Engineer: The target is the ribonuclease P protein component from Bacillota: MRAETLQRNEEFQELYRHGRSYVGRCVVVYALARGAGGTRVGFTVGKKVGHAVERNRVRRRLREIYRLLYPELASGFDLVIVARGRAKAAPHGVLAGELKGLLRRAGVLAGEEKNA

The starting antibody Fv, numbered sequentially along each chain, heavy (HC) and light (LC), is: VH: DVQLQESGPSLVKPSQTLSLTCSVTGDSVRINIWSWIRKFPGNRLEYMGYVAANGQIYYNPSLKSRISITRDTSKNQYYLDLNSVTTEDTATYYCANLGKSYWGQGTLVTVSA VL: DIVLTQSPATLSVTPGNSVSLSCRASQSVSNYLHWYQQKSHESPRLLIKYASQSVSGIPSRFSGSGSGTDFTLSINSVETEDFGMYFCQQSRSLPLTFGGGTKLEIK

Predicted complex (target, then binder):
């Protein structure tokens, strides 16, 4: 299953301006409910992560974590996932756990099962 | 296969509350965005609002003082309550997941004395 | 609210001919514009998403174009099953809004 992606810089800017942000130590998630189509994602890697090689590595790590979560995600959202400087050195499990937690807070991923 | 089905009264008196249920099979109301949309006579469509994961809600400001959207995850249902209705609220009401293009068949609700 | 104005209100066409339906937004919706078909006694069906992207299961004679404020749905070689109502819908901002519709009917 291939995740849909944001296509234009303009779409990223809409998320920054109008999306709700969910901030972690390594990652920020911007989320905006669109209500139509599948959930789409864009990835941004902050300059504090490093130069091109380092930024591309972090981008790939976040894309892979996202790809594995994608089947469980709600449809109808646009997302921008921003890597912060601390993402560079973060263990994979920390990065994956944080991204998953932020997506739950955004309502894009179901919370923990808890029923009366 | 995913199915959405609206249910509730077809006739409501002015000043009463219009209450509808959307029953969902084949998918879970615990996730995704679950919307209510209505179509007035003359084919004008109005987006009313949604309920989403973690109980997040949105209401169209035009309806905000009158609308409530809730869900029951154990029954896999979500609900519309529209208070203080007038004849202007006569419409066909749809439940929908627009992200996956799932729509109910719609239910006509007439508001008449 | 973003107002979507569709024109014409009614479009009469002989099957086999091609048509274009217009949707104009009161402010830019970028590419967050979707097209639906609704036949009598049926629920709306998504035809085109994000202005021009195809939808699985929709005949290739349907196509979309435009961005910003001006959008077009094109139907090449209209078939008798295509008659009905067509709506555009924007998802750039809440509330989601729909156009007033274009009725496509047999000439």
């Amino acid at each position: 299953m291939r995740a849909e992606t944001l296509q234009r810089n303009e779409e990223f800017q809409e998320l920054y301006r109008h999306g709700r942000s969910y901030v972690g130590r390594c990652v920020v998630v911007y989320a905006l409910a669109r209500g139509a189509g599948g959930t789409r994602v864009g990835f941004t890697v902050g300059k504090k992560v490093g130069h091109a090689v380092e930024r591309n590595r972090v981008r790939r790590r976040l894309r892979e974590i996202y790809r594995l979560l994608y089947p469980e995600l709600a449809s109808g959202f646009d997302l921008v996932i921003v890597a912060r400087g601390r993402a560079k050195a973060a263990p994979h499990g920390v990065l994956a756990g944080e991204l998953k937690g932020l997506l739950r807070r955004a309502g894009v991923l179901a919370g923990e099962e808890k029923n009366a | 296969d995913v199915q959405l089905q609206e249910s509730g009264p077809s006739l409501v008196k002015p000043s009463q509350t219009l209450s509808l249920t959307c029953s969902v099979t084949g998918d879970s109301v615990r996730i995704n965005i679950w919307s209510w949309i209505r179509k007035f006579p003359g084919n004008r469509l109005e987006y009313m609002g949604y309920v989403a994961a973690n109980g997040q809600i949105y209401y169209n400001p035009s309806l905000k003082s009158r609308i409530s959207i809730t869900r029951d995850t154990s029954k896999n249902q979500y609900y519309l309550d529209l208070n203080s209705v007038t004849t202007e609220d006569t419409a066909t009401y749809y439940c929908a997941n627009l992200g996956k293009s799932y729509w109910g068949q719609g239910t006509l609700v007439t508001v008449s004395a | 609210d973003i107002v979507l104005t569709q024109s014409p209100a009614t479009l009469s066409v002989t099957p086999g001919n091609s048509v274009s339906l217009s949707c104009r937004a009161s402010q830019s919706v970028s590419n967050y514009l979707h097209w639906y078909q609704q036949k009598s006694h049926e629920s709306p069906r998504l035809l085109i998403k994000y202005a021009s992207q195809s939808v699985s299961g929709i005949p290739s004679r349907f196509s979309g174009s435009g961005s910003g404020t001006d959008f077009t749905l094109s139907i090449n070689s209209v078939e008798t099953e295509d008659f009905g109502m067509y709506f555009c819908q924007q998802s750039r901002s809440l509330p989601l809004t729909f156009g007033g519709g274009t009725k496509l009917e047999i000439k």

Analyst: All structures and binding effects here are computed predictions, not experimental measurements.

Engineer: What does HC Ile33His/LC Tyr32Glu do?

Analyst: It is predicted to be very harmful. HC Ile33 originally rests against target Ala33 and Phe77, while LC Tyr32 contacts target Glu11 and hydrogen-bonds to Arg34 and Arg40. The candidate cannot be placed reliably, so its contacts are unknown. Lost hydrophobic or aromatic packing could be responsible. The starting design remains the incumbent.

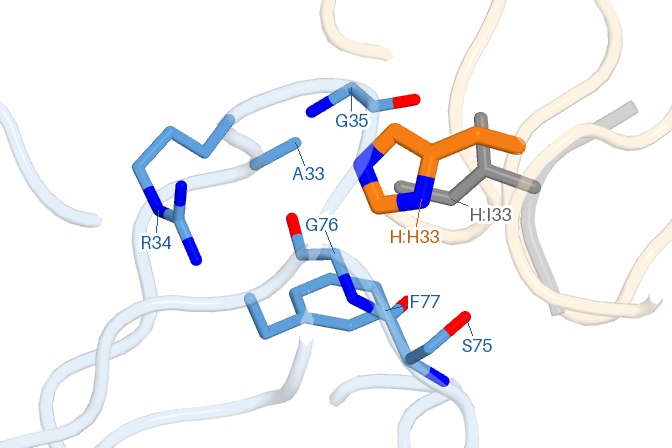
HC Ile33His near target Ala33 and Phe77, with the old side chain gray, the new one orange and target residues blue. These views use one predicted model apiece and draw its polar contacts as dashes; the text counts only contacts that most of the models share.

Engineer: How about HC Asn32Gln/HC Leu98Met?

Analyst: This pair ranks higher and becomes the incumbent. Both longer side chains keep the old contacts: HC Gln32 with target Ala74 and the Ser75 backbone, HC Met98 with target Gly35. Elsewhere, contacts form with target Leu109 and Ala110, while HC Ile33 leaves target Ala33. The benefit may be indirect, and neither mutation can be credited alone.

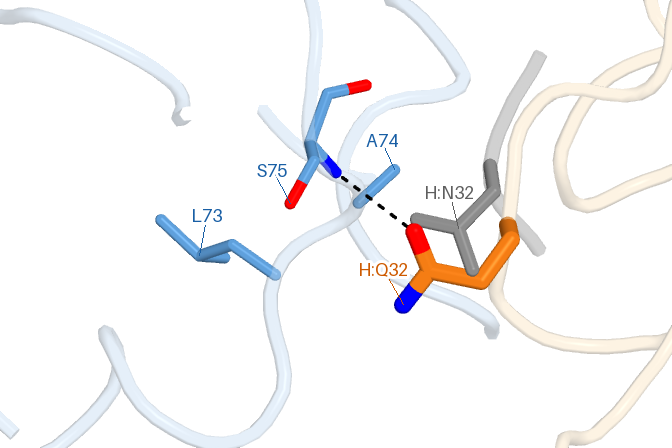
HC Asn32Gln beside target Leu73, Ala74 and Ser75.

Engineer: And LC Tyr50Ala/LC Leu96Tyr?

Analyst: It comes out far behind in the prediction. LC Ala50 loses the ring's contact with target Arg40. LC Tyr96 reaches target Arg34 and Gly35, which leucine only grazed, and hydrogen-bonds to the Arg34 backbone. However, the binder shifts, and HC Arg30 and HC Ala53 lose contacts. The gains apparently cannot cover those losses.

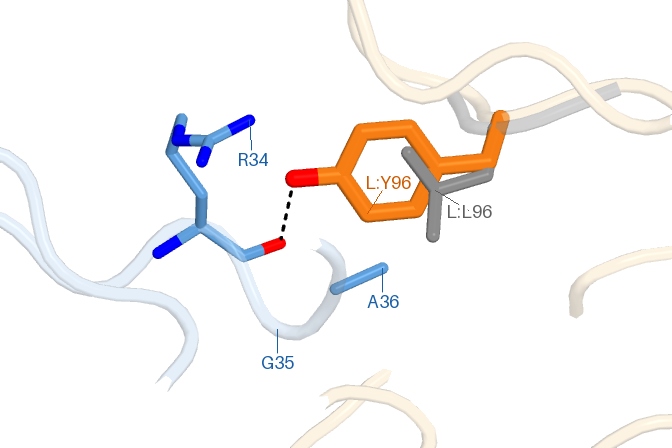
LC Leu96Tyr by target Arg34, Gly35 and Ala36, with the old binder overlaid on the new pose.

Engineer: What happens with HC Asn97Asp/LC Asn31Asp?

Analyst: This is predicted to boost binding, and both mutations carry forward. LC Asn31 hydrogen-bonds to target Glu11; aspartate instead forms salt bridges with target Arg8 and Arg40, plausibly outweighing repulsion from Glu11. HC position 97 has no stable target contact either way, but neighbouring HC Met98 gains contacts with target Ala36 and Gly37, so either mutation may contribute.

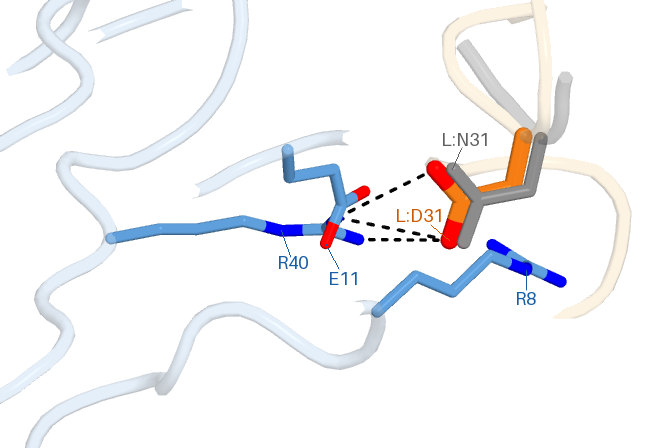
LC Asn31Asp among target Arg8, Glu11 and Arg40, with the old binder overlaid on the new pose.

Engineer: How does HC Gly99Ile/LC Tyr32Asp fare?

Analyst: It is predicted to be strongly deleterious. In the incumbent, HC Gly99 skims the target's Gly35 to Gly38 loop, and LC Tyr32 hydrogen-bonds to target Arg34 and Asp78. No dependable pose emerges for the candidate. Isoleucine may crowd the loop, while aspartate removes the ring and could repel Asp78.

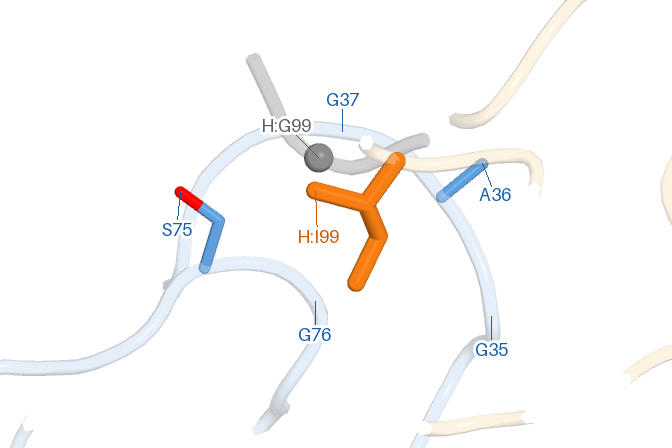
HC Gly99Ile near target Gly35, Ala36, Gly37 and Ser75.

Engineer: What about LC Leu96Ala alone?

Analyst: It ranks lower. Leucine now lies against target Gly35, whereas alanine makes no lasting contact. The methyl side chain seems too short to reach the loop.

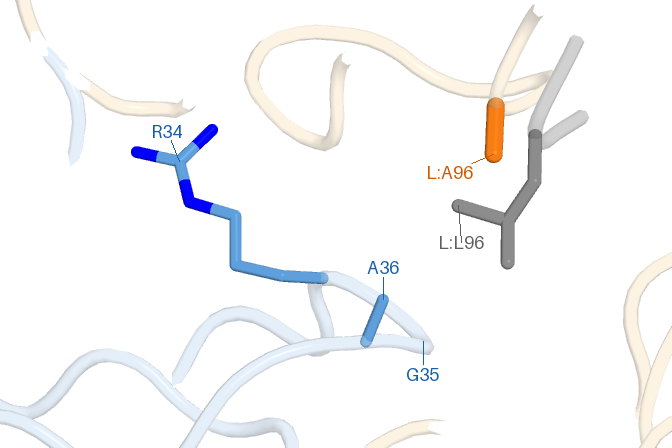
LC Leu96Ala with target Arg34, Gly35 and Ala36.

Engineer: And LC Tyr50Leu?

Analyst: That is predicted to diminish binding sharply. Tyrosine sits against target Gly37 and Arg40 and hydrogen-bonds to the Gly38 backbone, while leucine merely brushes Arg40. This isolated change suggests that hydrophobic bulk cannot replace a flat ring bearing a hydroxyl.

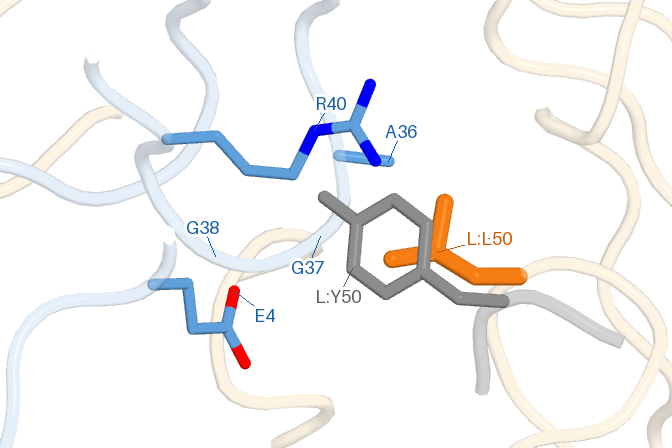
LC Tyr50Leu beside target Gly37, Gly38 and Arg40.

Engineer: What does LC Tyr50Met/LC Arg92Lys give?

Analyst: The candidate comes out behind in the prediction. LC Lys92 preserves arginine's salt bridge to target Glu14 and its backbone hydrogen bond to target Arg34. LC Met50 loses tyrosine's contacts and hardly reaches target Arg40. That makes methionine the likelier cause, even though LC Tyr32 gains a hydrogen bond to that arginine.

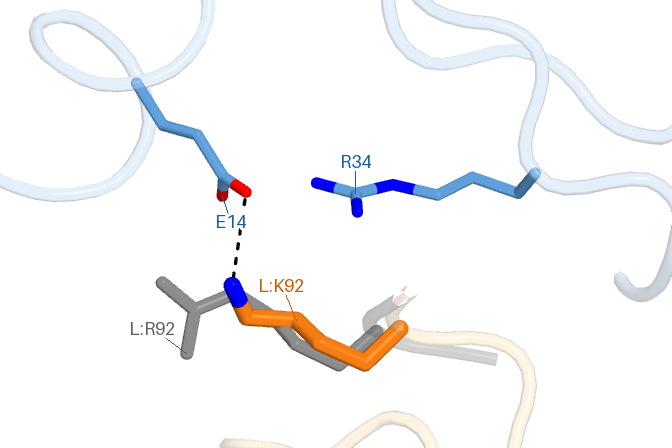
LC Arg92Lys near target Glu14 and Arg34.

Engineer: How about HC Tyr50Val/HC Gly99Phe?

Analyst: It ranks far lower. HC Tyr50 only grazes target Ala33, and HC Gly99 lightly meets the loop around target Ala36. The candidate has no trustworthy placement. Crowding at HC position 99 would fit both this and the isoleucine result, although neither substitution appears alone.

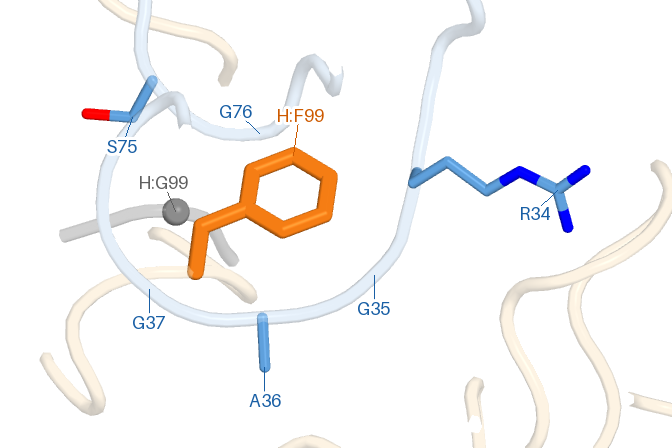
HC Gly99Phe with target Arg34 through Gly37, Ser75 and Gly76.

Engineer: What is the effect of HC Ala53Gln/LC Asp31Leu?

Analyst: The pair is predicted to be very harmful. HC Ala53 nestles against target Gly107, where glutamine may not fit, and leucine cannot keep LC Asp31's salt bridges to target Arg8 and Arg40. Both explanations are inferences, since the new pose is too uncertain to read.

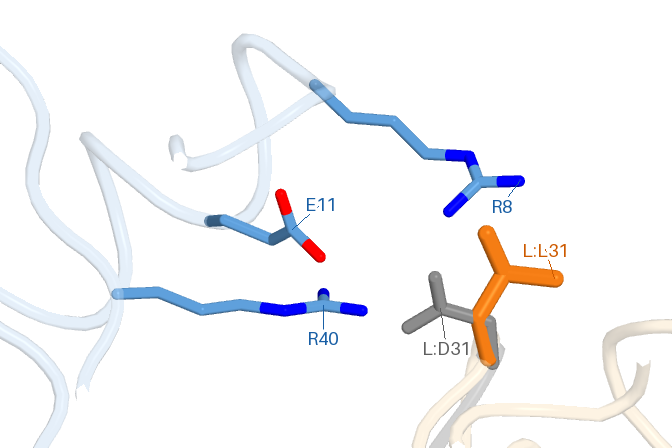
LC Asp31Leu near target Arg8, Glu11 and Arg40, with the variant overlaid on the earlier design's pose.

Engineer: And LC Ser30Ala?

Analyst: It is predicted to be neutral, so the incumbent stays. Serine makes only glancing contact with target Arg8, Glu10 and Glu11, and alanine makes none consistently, suggesting the hydroxyl matters little. HC Arg30 also loses its hydrogen bond to the target Gly111 backbone without evident cost.

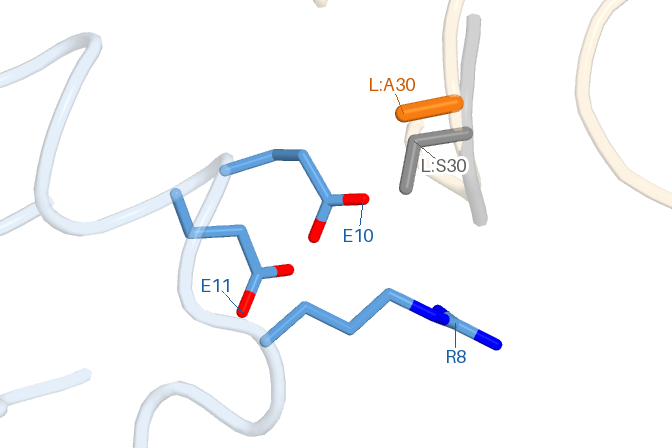
LC Ser30Ala beside target Arg8, Glu10 and Glu11.

Engineer: What happens with LC Asp31Asn/LC Leu96Lys?

Analyst: This is predicted to diminish binding greatly. LC Asn31 trades the salt bridges for a hydrogen bond to target Glu11. LC Lys96 gives up packing against target Gly35 and brings positive charge near Arg34, which may be unfavorable. HC Met98 also loses its contacts with target Ala36 and Gly37, and LC Tyr32 its hydrogen bond to target Arg34.

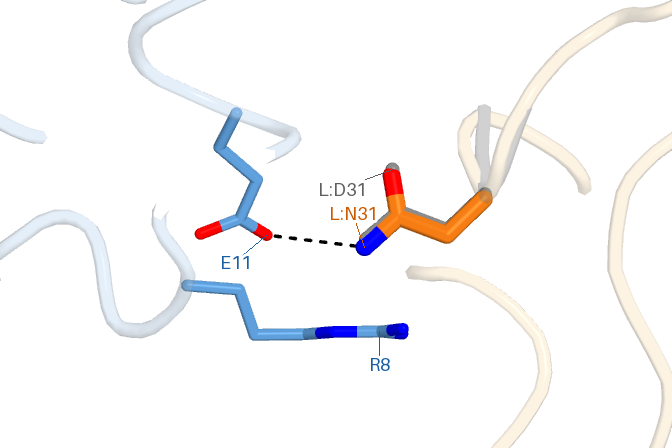
LC Asp31Asn by target Arg8 and Glu11, with the old binder overlaid on the new pose.

Engineer: How does HC Gln56Leu fare?

Analyst: It comes out ahead in the prediction and becomes the incumbent. Glutamine hydrogen-bonds to the target Ala106 backbone; leucine instead leans against target Phe77. Covering an aromatic surface is probably worth more here than a hydrogen bond that water can also supply.

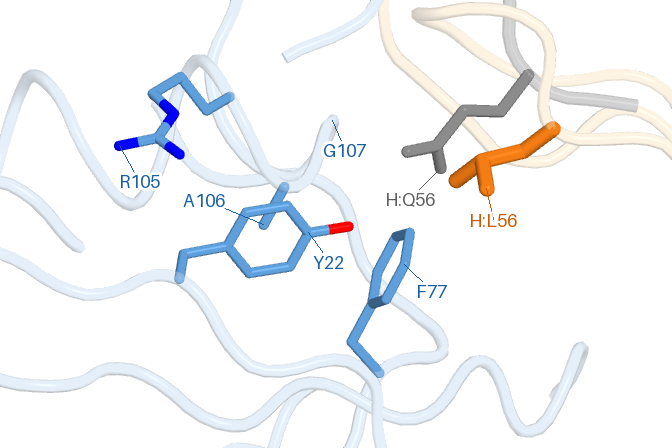
HC Gln56Leu near target Tyr22, Phe77 and Ala106.

Engineer: What about LC Val29Ile?

Analyst: It is predicted to be harmless, but brings no gain and is not kept. Neither side chain engages the target steadily, which fits the unchanged ranking.

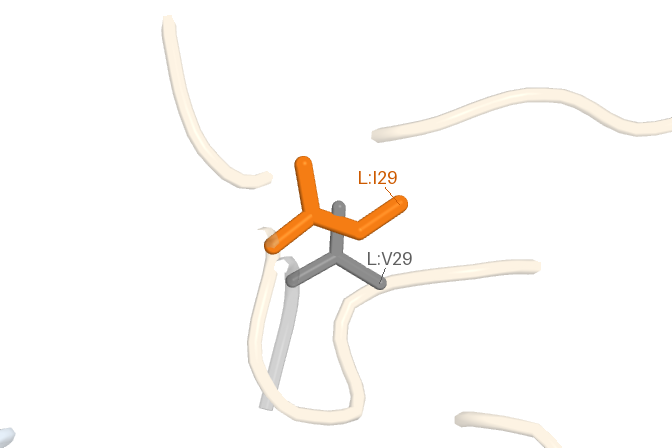
LC Val29Ile, with no target residue close enough to be drawn.

Engineer: And HC Asn54Ala/HC Ser101Gly?

Analyst: The pair is predicted to be beneficial, and both are kept. HC Ala54 gives up asparagine's hydrogen bonds to the backbone of target Arg104 and Arg105, while HC position 101 has no stable contact before or after. LC Ser91 and LC Leu96 settle against target Ala36, but other packing is lost. The contacts do not clearly explain the gain.

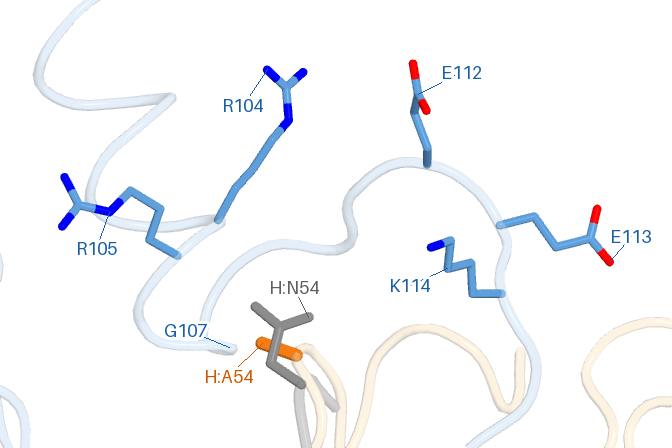
HC Asn54Ala beside target Arg104, Arg105 and Gly107.

Engineer: Which design is best overall?

Analyst: This incumbent, which ranks far higher than the start and has a confidently predicted interface. It carries HC Asn32Gln/Asn54Ala/Gln56Leu/Asn97Asp/Leu98Met/Ser101Gly and LC Asn31Asp: VH: DVQLQESGPSLVKPSQTLSLTCSVTGDSVRIQIWSWIRKFPGNRLEYMGYVAAAGLIYYNPSLKSRISITRDTSKNQYYLDLNSVTTEDTATYYCADMGKGYWGQGTLVTVSA VL: DIVLTQSPATLSVTPGNSVSLSCRASQSVSDYLHWYQQKSHESPRLLIKYASQSVSGIPSRFSGSGSGTDFTLSINSVETEDFGMYFCQQSRSLPLTFGGGTKLEIK

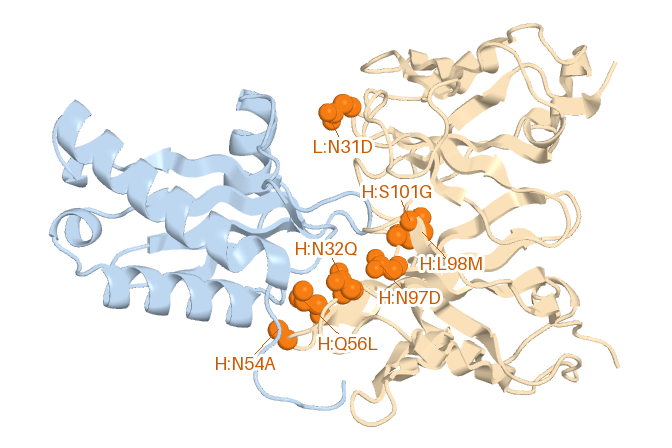
The final complex, with the target pale blue, the binder pale orange and side chains that differ from the start as orange spheres.

Engineer: What does this target want from a binder?

Analyst: The predictions favor a close fit around the target's Arg34 to Gly38 loop. Single mutations support tyrosine at LC 50, against target Gly37, Gly38 and Arg40, and leucine at LC 96, reaching the same loop. They also support leucine at HC 56, which joins HC Ile33 on target Phe77.

Paired mutations suggest, less firmly, aspartate at LC 31 for target Arg40, tyrosine at LC 32 for target Arg34 and Asp78, glutamine at HC 32 for target Ser75, and methionine at HC 98 beside glycine at HC 99 along the loop. Positive side chains at LC 49 and LC 92 pair with target Glu4 and Glu14, respectively.

The predictions disfavor removing the LC Tyr50 ring or shortening LC Leu96. Candidates with bulk at HC 99, an acid at LC 32 or loss of the charge at LC 31 also rank far lower, though always with a second mutation that may share the blame.